Student: A small helical alanine sits amid the binder's contacts on our target, the major tail protein from Actinomycetes.

The target sequence is MPRSLADGRTKFTLLTTKPANPASPTATELNAGIDASCAVLASDFAFGAAASDKLNEGALCEDSNANTSTRSNWQANFTLFRYYDSSGESAPDEGDDAFQAVKVKGTTLWAYARRSPKRSTEDWADGDEIFLGAEISTDNLLPPSDMGGWIKWRQEADVQAGYPFIEVAAA

The starting minibinder, 80 residues long, is SEEIYRALQQPDVSEEALTQLIMRELREALPRASEERIERYAREAAAAFLAFIRQGLAGRLTRDVVRRLVRRAARKIRRD

This is the structural model for those sequences.
């Protein structure tokens, strides 16, 4: 039975410019974005569905309440490593650009994630599966749950729009 | 990256001209990389810039985007 290992198979890209169609971005747009795949701690990456709000009301004639999902909730919570040069300054060319993109509260970004047999180092291509695209608004960075190890900061962003299970558009 | 950005503001910039500008920047950043790898990834980056223009997205080629695409090429060379 064909299965794929998940190790090294998640690609995470941040766009600082709104794609022409956020529900159907092109490979050109995505490949020009900030490739955050190697800057994000895998163990606490939470980019996907969260619990939906519920409506729990019943009519007088009913034996029990009915639950109805009223809206979908998405989460975009991720921990970013910092990258510094030999002088102790930010090194965006080595991966710190992902941190820099999210460090100021209220920044609007467009985040896209791929999980497939492709390695995270493979560029986006037409027809690639995006398991979630999201317009997010950043919040204040939080300290990591693990203060040891590499210097890192947590972003728990507000998702303004979610686009589950879409594909990279042909140009 | 500033020279490449300015070249992209010209309405008739050629792929070869972009490739040569990108190659110059990549040679400076990666002095030990072979000329063959420099050229391969510079041409790939030039094609990506021109794809933006062909798709009507030239206004999206900010200085930050240009720098990021050149740095992506450099990372591919180091990985290769």
């Amino acid at each position: 039975m064909p299965r794929s290992l998940a190790d090294g198979r998640t690609k995470f890209t941040l766009l600082t410019t709104k794609p022409a169609n956020p529900a159907s971005p092109t490979a050109t747009e995505l490949n020009a974005g900030i490739d955050a795949s190697c800057a994000v701690l895998a163990s606490d990456f939470a980019f996907g569905a969260a619990a939906s709000d519920k409506l729990n009301e019943g009519a007088l004639c009913e034996d029990s309440n009915a639950n109805t999902s009223t809206r979908s909730n998405w989460q975009a919570n991720f921990t970013l490593f910092r990258y510094y040069d030999s002088s102790g300054e930010s090194a965006p060319d080595e991966g710190d650009d992902a941190f820099q993109a999210v460090k100021v509260k209220g920044t609007t970004l467009w985040a896209y994630a791929r999980r497939s047999p492709k390695r995270s180092t493979e560029d986006w291509a037409d027809g690639d599966e995006i398991f979630l695209g999201a317009e997010i608004s950043t919040d204040n960075l939080l300290p990591p749950s693990d203060m040891g190890g590499w210097i890192k900061w947590r972003q728990e962003a507000d998702v303004q729009a979610g686009y589950p299970f879409i594909e990279v558009a042909a140009a | 990256s500033e020279e490449i950005y300015r070249a992209l503001q010209q309405p008739d910039v050629s792929e070869e001209a972009l490739t040569q500008l990108i190659m110059r920047e990549l040679r400076e950043a990666l002095p030990r990389a072979s000329e063959e790898r420099i050229e391969r990834y510079a041409r790939e980056a030039a094609a990506a810039f021109l794809a933006f223009i062909r798709q009507g997205l030239a206004g999206r080629l900010t200085r930050d985007v240009v720098r990021r695409l050149v740095r992506r090429a450099a990372r591919k060379i180091r990985r290769d």

How do they meet?

Tutor: That alanine is target A32, and binder F52 and L69 lie against it. The binder's third helix and the following loop cover target T28 and E29, while its fourth helix offers positive side chains to target D93 and D123. All structures and outcomes here are computed rather than measured, reflecting how a structure prediction model rates each variant's interface.

Student: What does the first round, Q55I in the binder's third helix, do?

Tutor: Predicted affinity falls. Q55 hydrogen-bonds to target T28 and rests against T28 and A171. Isoleucine's side chain cannot make that bond, a possible cause, though the variant cannot be placed reliably on the target.

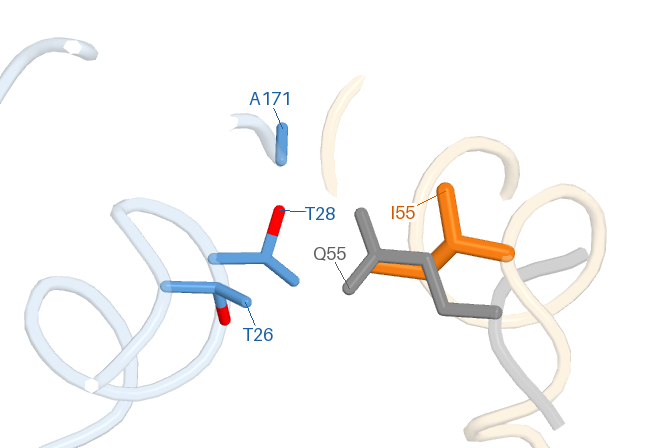
Q55I beside target T26, T28 and A171, with the old side chain gray, the new one orange and target residues blue. In every panel, a dashed line is a polar contact in that particular model; a bond that most other predictions lack is treated as absent in the text.

Student: And R72M, in the fourth helix?

Tutor: It is predicted to be strongly deleterious. R72 forms a salt bridge with target D123 and a hydrogen bond to the backbone of N31. The variant's binding position is uncertain, but uncharged methionine presumably replaces neither interaction.

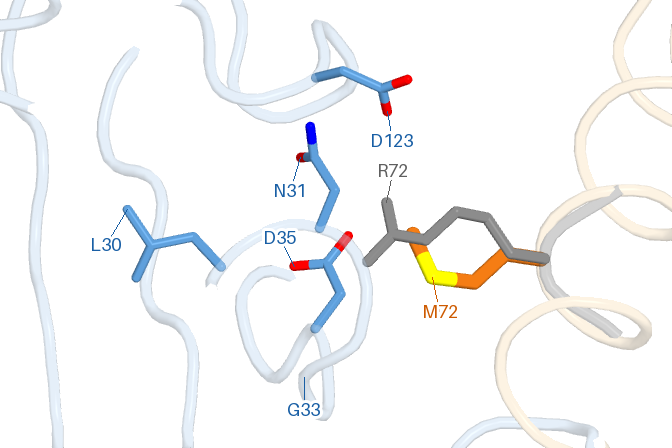
R72M, laid onto the earlier design's pose, near target N31, G33 and D123.

Student: What about R60L, in the loop between those helices?

Tutor: Predicted binding is reduced. On the target, R60 touches T17, bonds to the K18 backbone and pairs with E29. No dependable arrangement emerges with leucine, which may be a poor match for these polar partners.

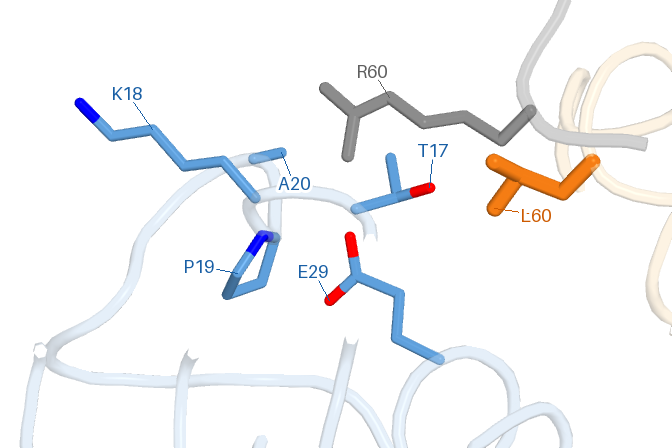
R60L near target T17, K18 and E29.

Student: How does R75P fare in the fourth helix?

Tutor: Predicted affinity falls sharply. R75 donates a hydrogen bond to the backbone of target D93. Proline cannot, and it also tends to disrupt helices. Either could matter, and the modelled complex is too uncertain to separate them.

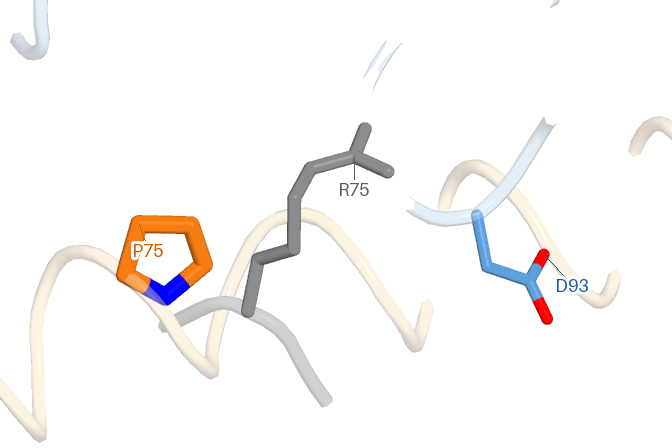
R75P beside target D93.

Student: What happens with Q55E+R72K?

Tutor: The predicted effect is positive, making this the best design so far. E55 keeps glutamine's contacts with target T28 and A171. K72 keeps the bonds to target N31 and D123 without arginine's close approach to the positive target K11. Less repulsion may help, but neither change can be credited alone. The gain comes even though binder R60 loses its salt bridge to target E29 and binder R79 leaves target T121.

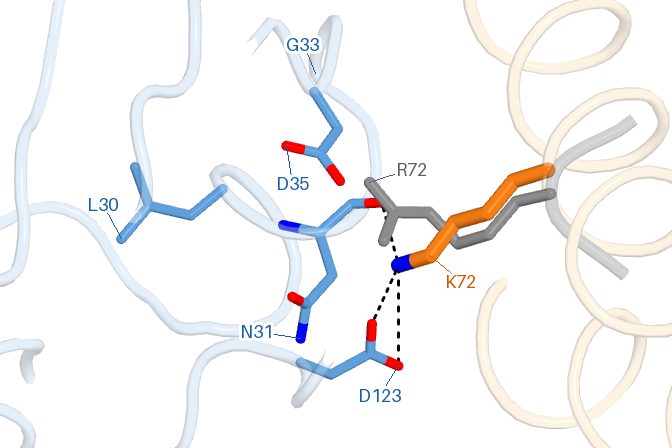
R72K, from Q55E+R72K, near target N31, G33 and D123.

Student: With that pair carried forward, what does R60Q do?

Tutor: Predicted affinity rises greatly, and the change stays. In this design R60 bonds to the backbone of target K18 and touches A20. Glutamine instead nestles against target T17 and E29, hydrogen-bonding to E29, which binder F52 now touches too. The shorter polar side chain may seat the loop better in this setting.

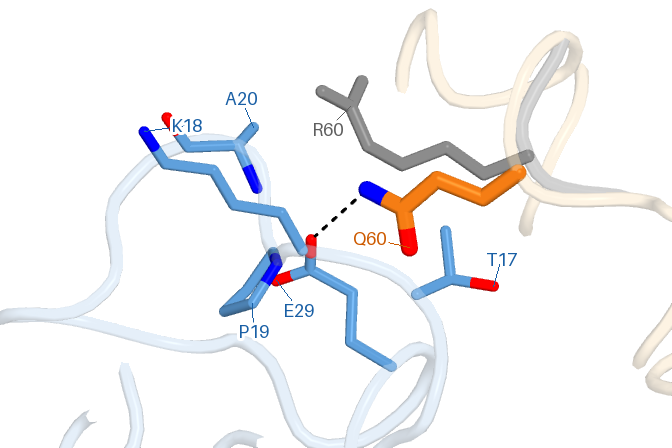
R60Q among target T17, K18, A20 and E29.

Student: Then E55V+Q60S?

Tutor: Predicted binding is greatly reduced. E55 hydrogen-bonds to target T26 and T28 here, and Q60 to target E29. Valine has no polar group and serine may be too short, but the variant has no trustworthy placement, and the blame cannot be divided.

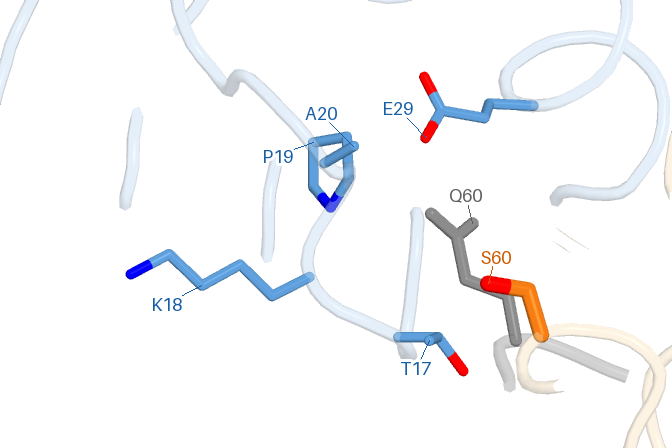
Q60S, from E55V+Q60S, near target T17 and E29.

Student: What about R71L, in the fourth helix?

Tutor: It is predicted to be neutral, so R71 remains. Leucine gives up the salt bridge to target D93 but still leans on that residue, while binder F52 loses touch with target E29. The charge pair seems dispensable in this design.

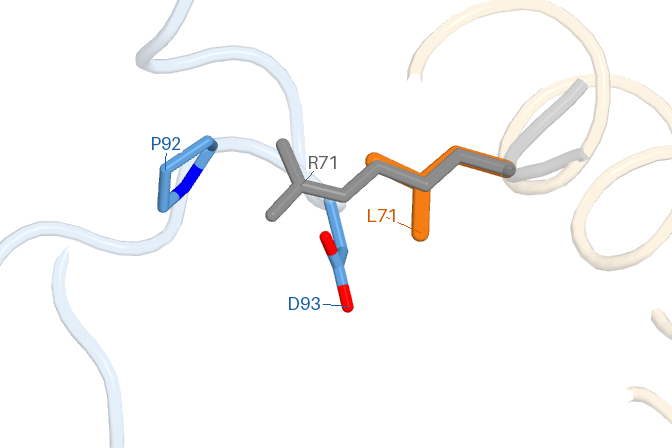
R71L beside target P92 and D93.

Student: And an aromatic ring, with K72Y?

Tutor: The predicted effect is strongly negative. Lysine's links to target N31 and D123 give way to tyrosine's hydrogen bonds with the target backbone at G33 and D35. These apparently do not compensate. Together with the methionine result, this suggests that binder position 72 needs a positive charge.

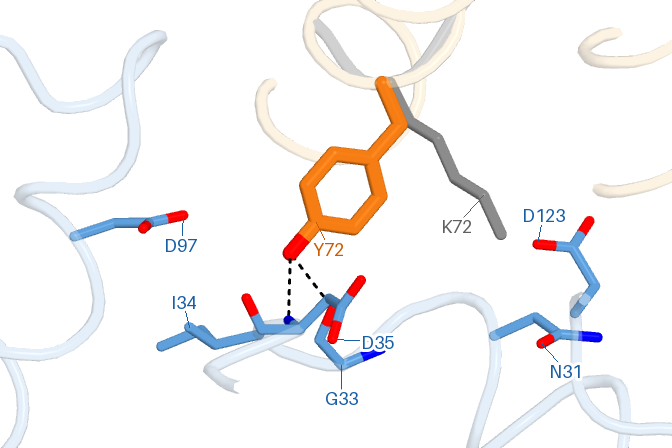
K72Y among target N31, G33, D35 and D123.

Student: What does R68K do, one helical turn earlier?

Tutor: Predicted affinity falls. R68 bonds to the backbone of target A32 and lies along G33 and I34. Lysine only grazes target T16, and binder K72 loses its salt bridge to target D123. Keeping the charge at position 68 seems insufficient.

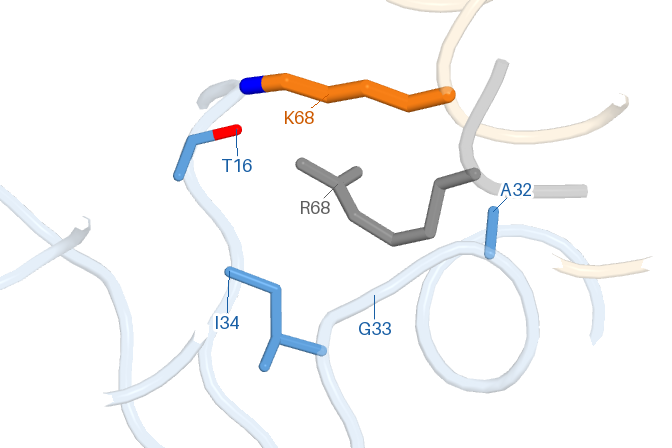
R68K near target T16, A32, G33 and I34.

Student: And R68N, at the same position?

Tutor: Predicted binding is improved, so N68 joins the best design so far. Asparagine keeps the bond to the target A32 backbone while giving up G33 and I34. Binder T62 and D64 gain hydrogen bonds to target T17 and T16, respectively, and binder R71 meets target P92. A compact amide may let the neighboring surfaces close up.

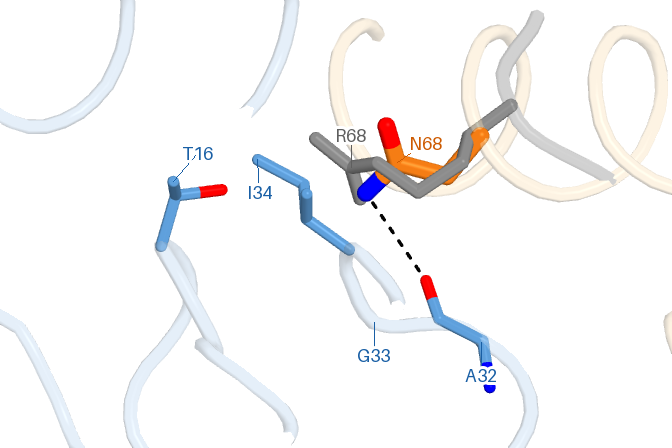
R68N near target T16, A32, G33 and I34.

Student: What about its neighbor, with L69A?

Tutor: This is predicted to be highly deleterious. L69 presses against target A32, whereas alanine makes no lasting contact. The bonds to target T16 and T17 disappear, as does a salt bridge from binder R71 to target D97. Leucine's nonpolar bulk probably reaches the small target side chain and steadies the surrounding interface.

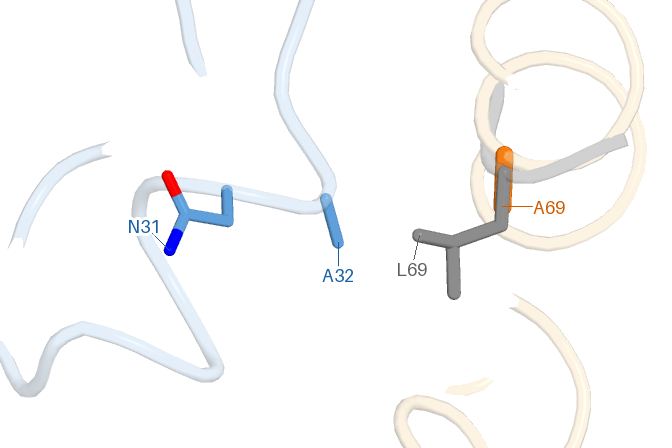
L69A beside target N31 and A32.

Student: How does D64S fare, early in the fourth helix?

Tutor: Predicted binding is essentially unchanged, and D64 stays. Serine also hydrogen-bonds to target T16, suggesting that this contact needs no charge. Binder T62 loses its bond to target T17 at little apparent cost.

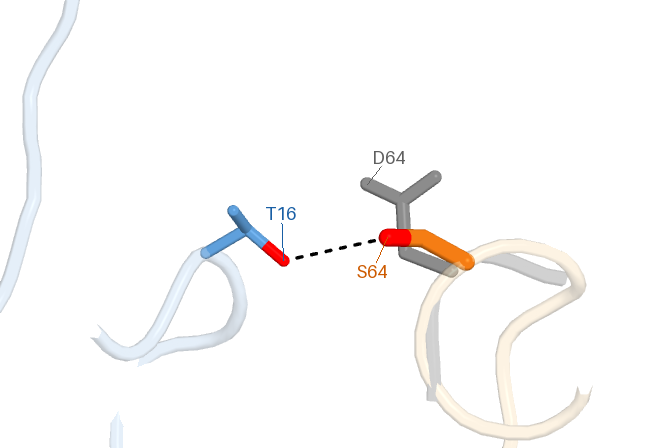
D64S beside target T16.

Student: And a round combining D64S+V65L?

Tutor: Predicted affinity falls steeply. V65 only brushes target T17 and A32, while leucine settles against A32. S64 now scarcely reaches target T16, and binder K72 loses its pairing with target D123. Since D64S alone is neutral, V65L is implicated, at least alongside serine. Its extra bulk may shift the helix.

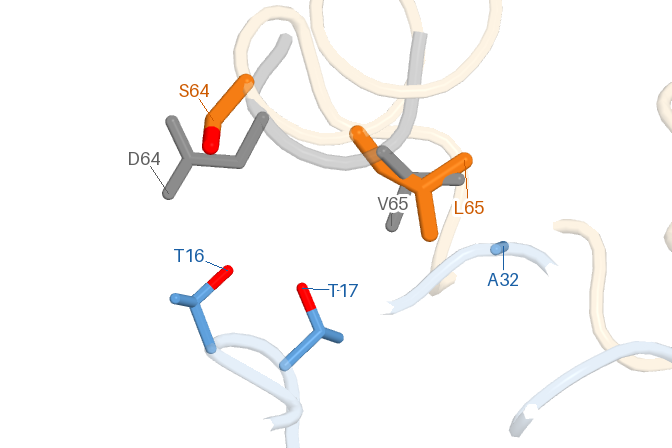
D64S+V65L near target T16, T17 and A32.

Student: What comes of E55S+R71V?

Tutor: The predicted effect is negative. S55 loses glutamate's contacts with target T28 and A171. R71 by now touches target P92 and forms salt bridges with D93 and D97, whereas valine merely rests on D93. Either loss could contribute, as the neutral R71L result comes from a design without the D97 bridge.

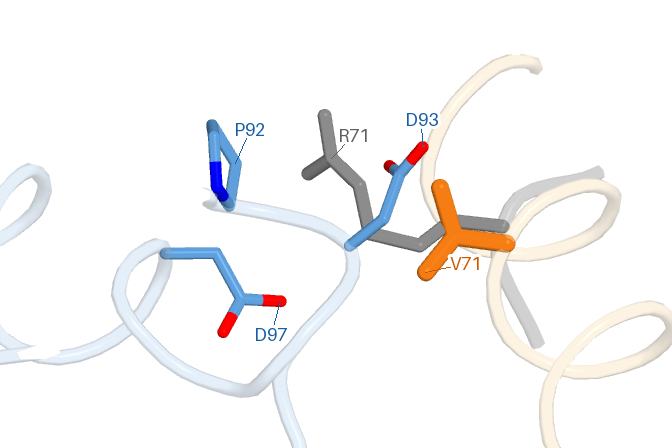
R71V, from E55S+R71V, near target P92, D93 and D97.

Student: What if the loop gets its arginine back, with Q60R?

Tutor: That is predicted to be neutral, so Q60 is retained. Arginine keeps contact with target T17 and trades the E29 bond for one to the K18 backbone. Binder T62 and V65 also settle against target T17, which may compensate. Glutamine's earlier advantage seems to depend on its surroundings, though the contacts do not fully explain why.

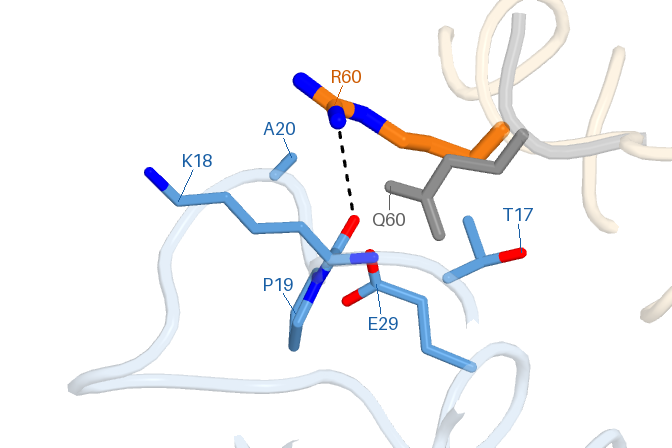
Q60R among target T17, K18 and E29.

Student: Which design is best overall?

Tutor: The one carrying Q55E+R60Q+R68N+R72K, with a confidently modelled interface and predicted binding greatly improved over the start.

Its sequence is SEEIYRALQQPDVSEEALTQLIMRELREALPRASEERIERYAREAAAAFLAFIREGLAGQLTRDVVRNLVRKAARKIRRD

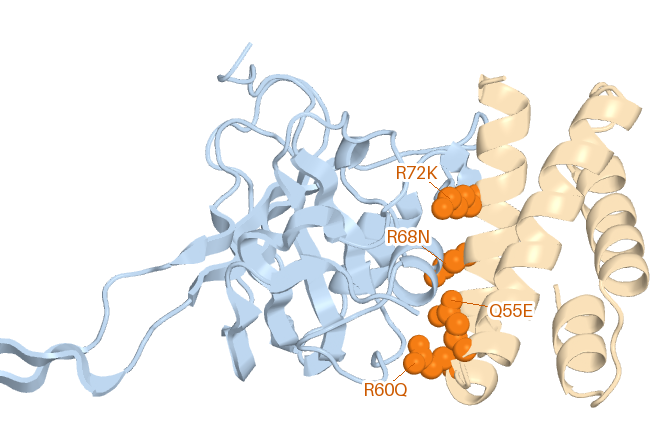
The final complex, with the target pale blue, the binder pale orange and side chains that differ from the start as orange spheres.

Student: So what does this target want from a binder?

Tutor: The predictions favor nonpolar cover for target A32, bordered by hydrogen bonds. Binder L69 supplies that cover along with F52, which no round tests. Nearby, they favor compact asparagine at binder position 68 for the target backbone, and valine at 65. Binder position 55 suits a polar side chain that reaches target T28, while 60 takes glutamine or, in the final setting, arginine. Position 64 accepts aspartate or serine.

Facing the target's acidic residues, the predictions most clearly favor a positive charge at binder position 72, paired with target D123. Binder R71, R75, K76 and R78 also form salt bridges, though the need for those charges is less established. They disfavor nonpolar replacements at binder 55 or 60, uncharged ones at 72, lysine at 68, shrinking L69, proline at 75 and probably extra bulk at 65.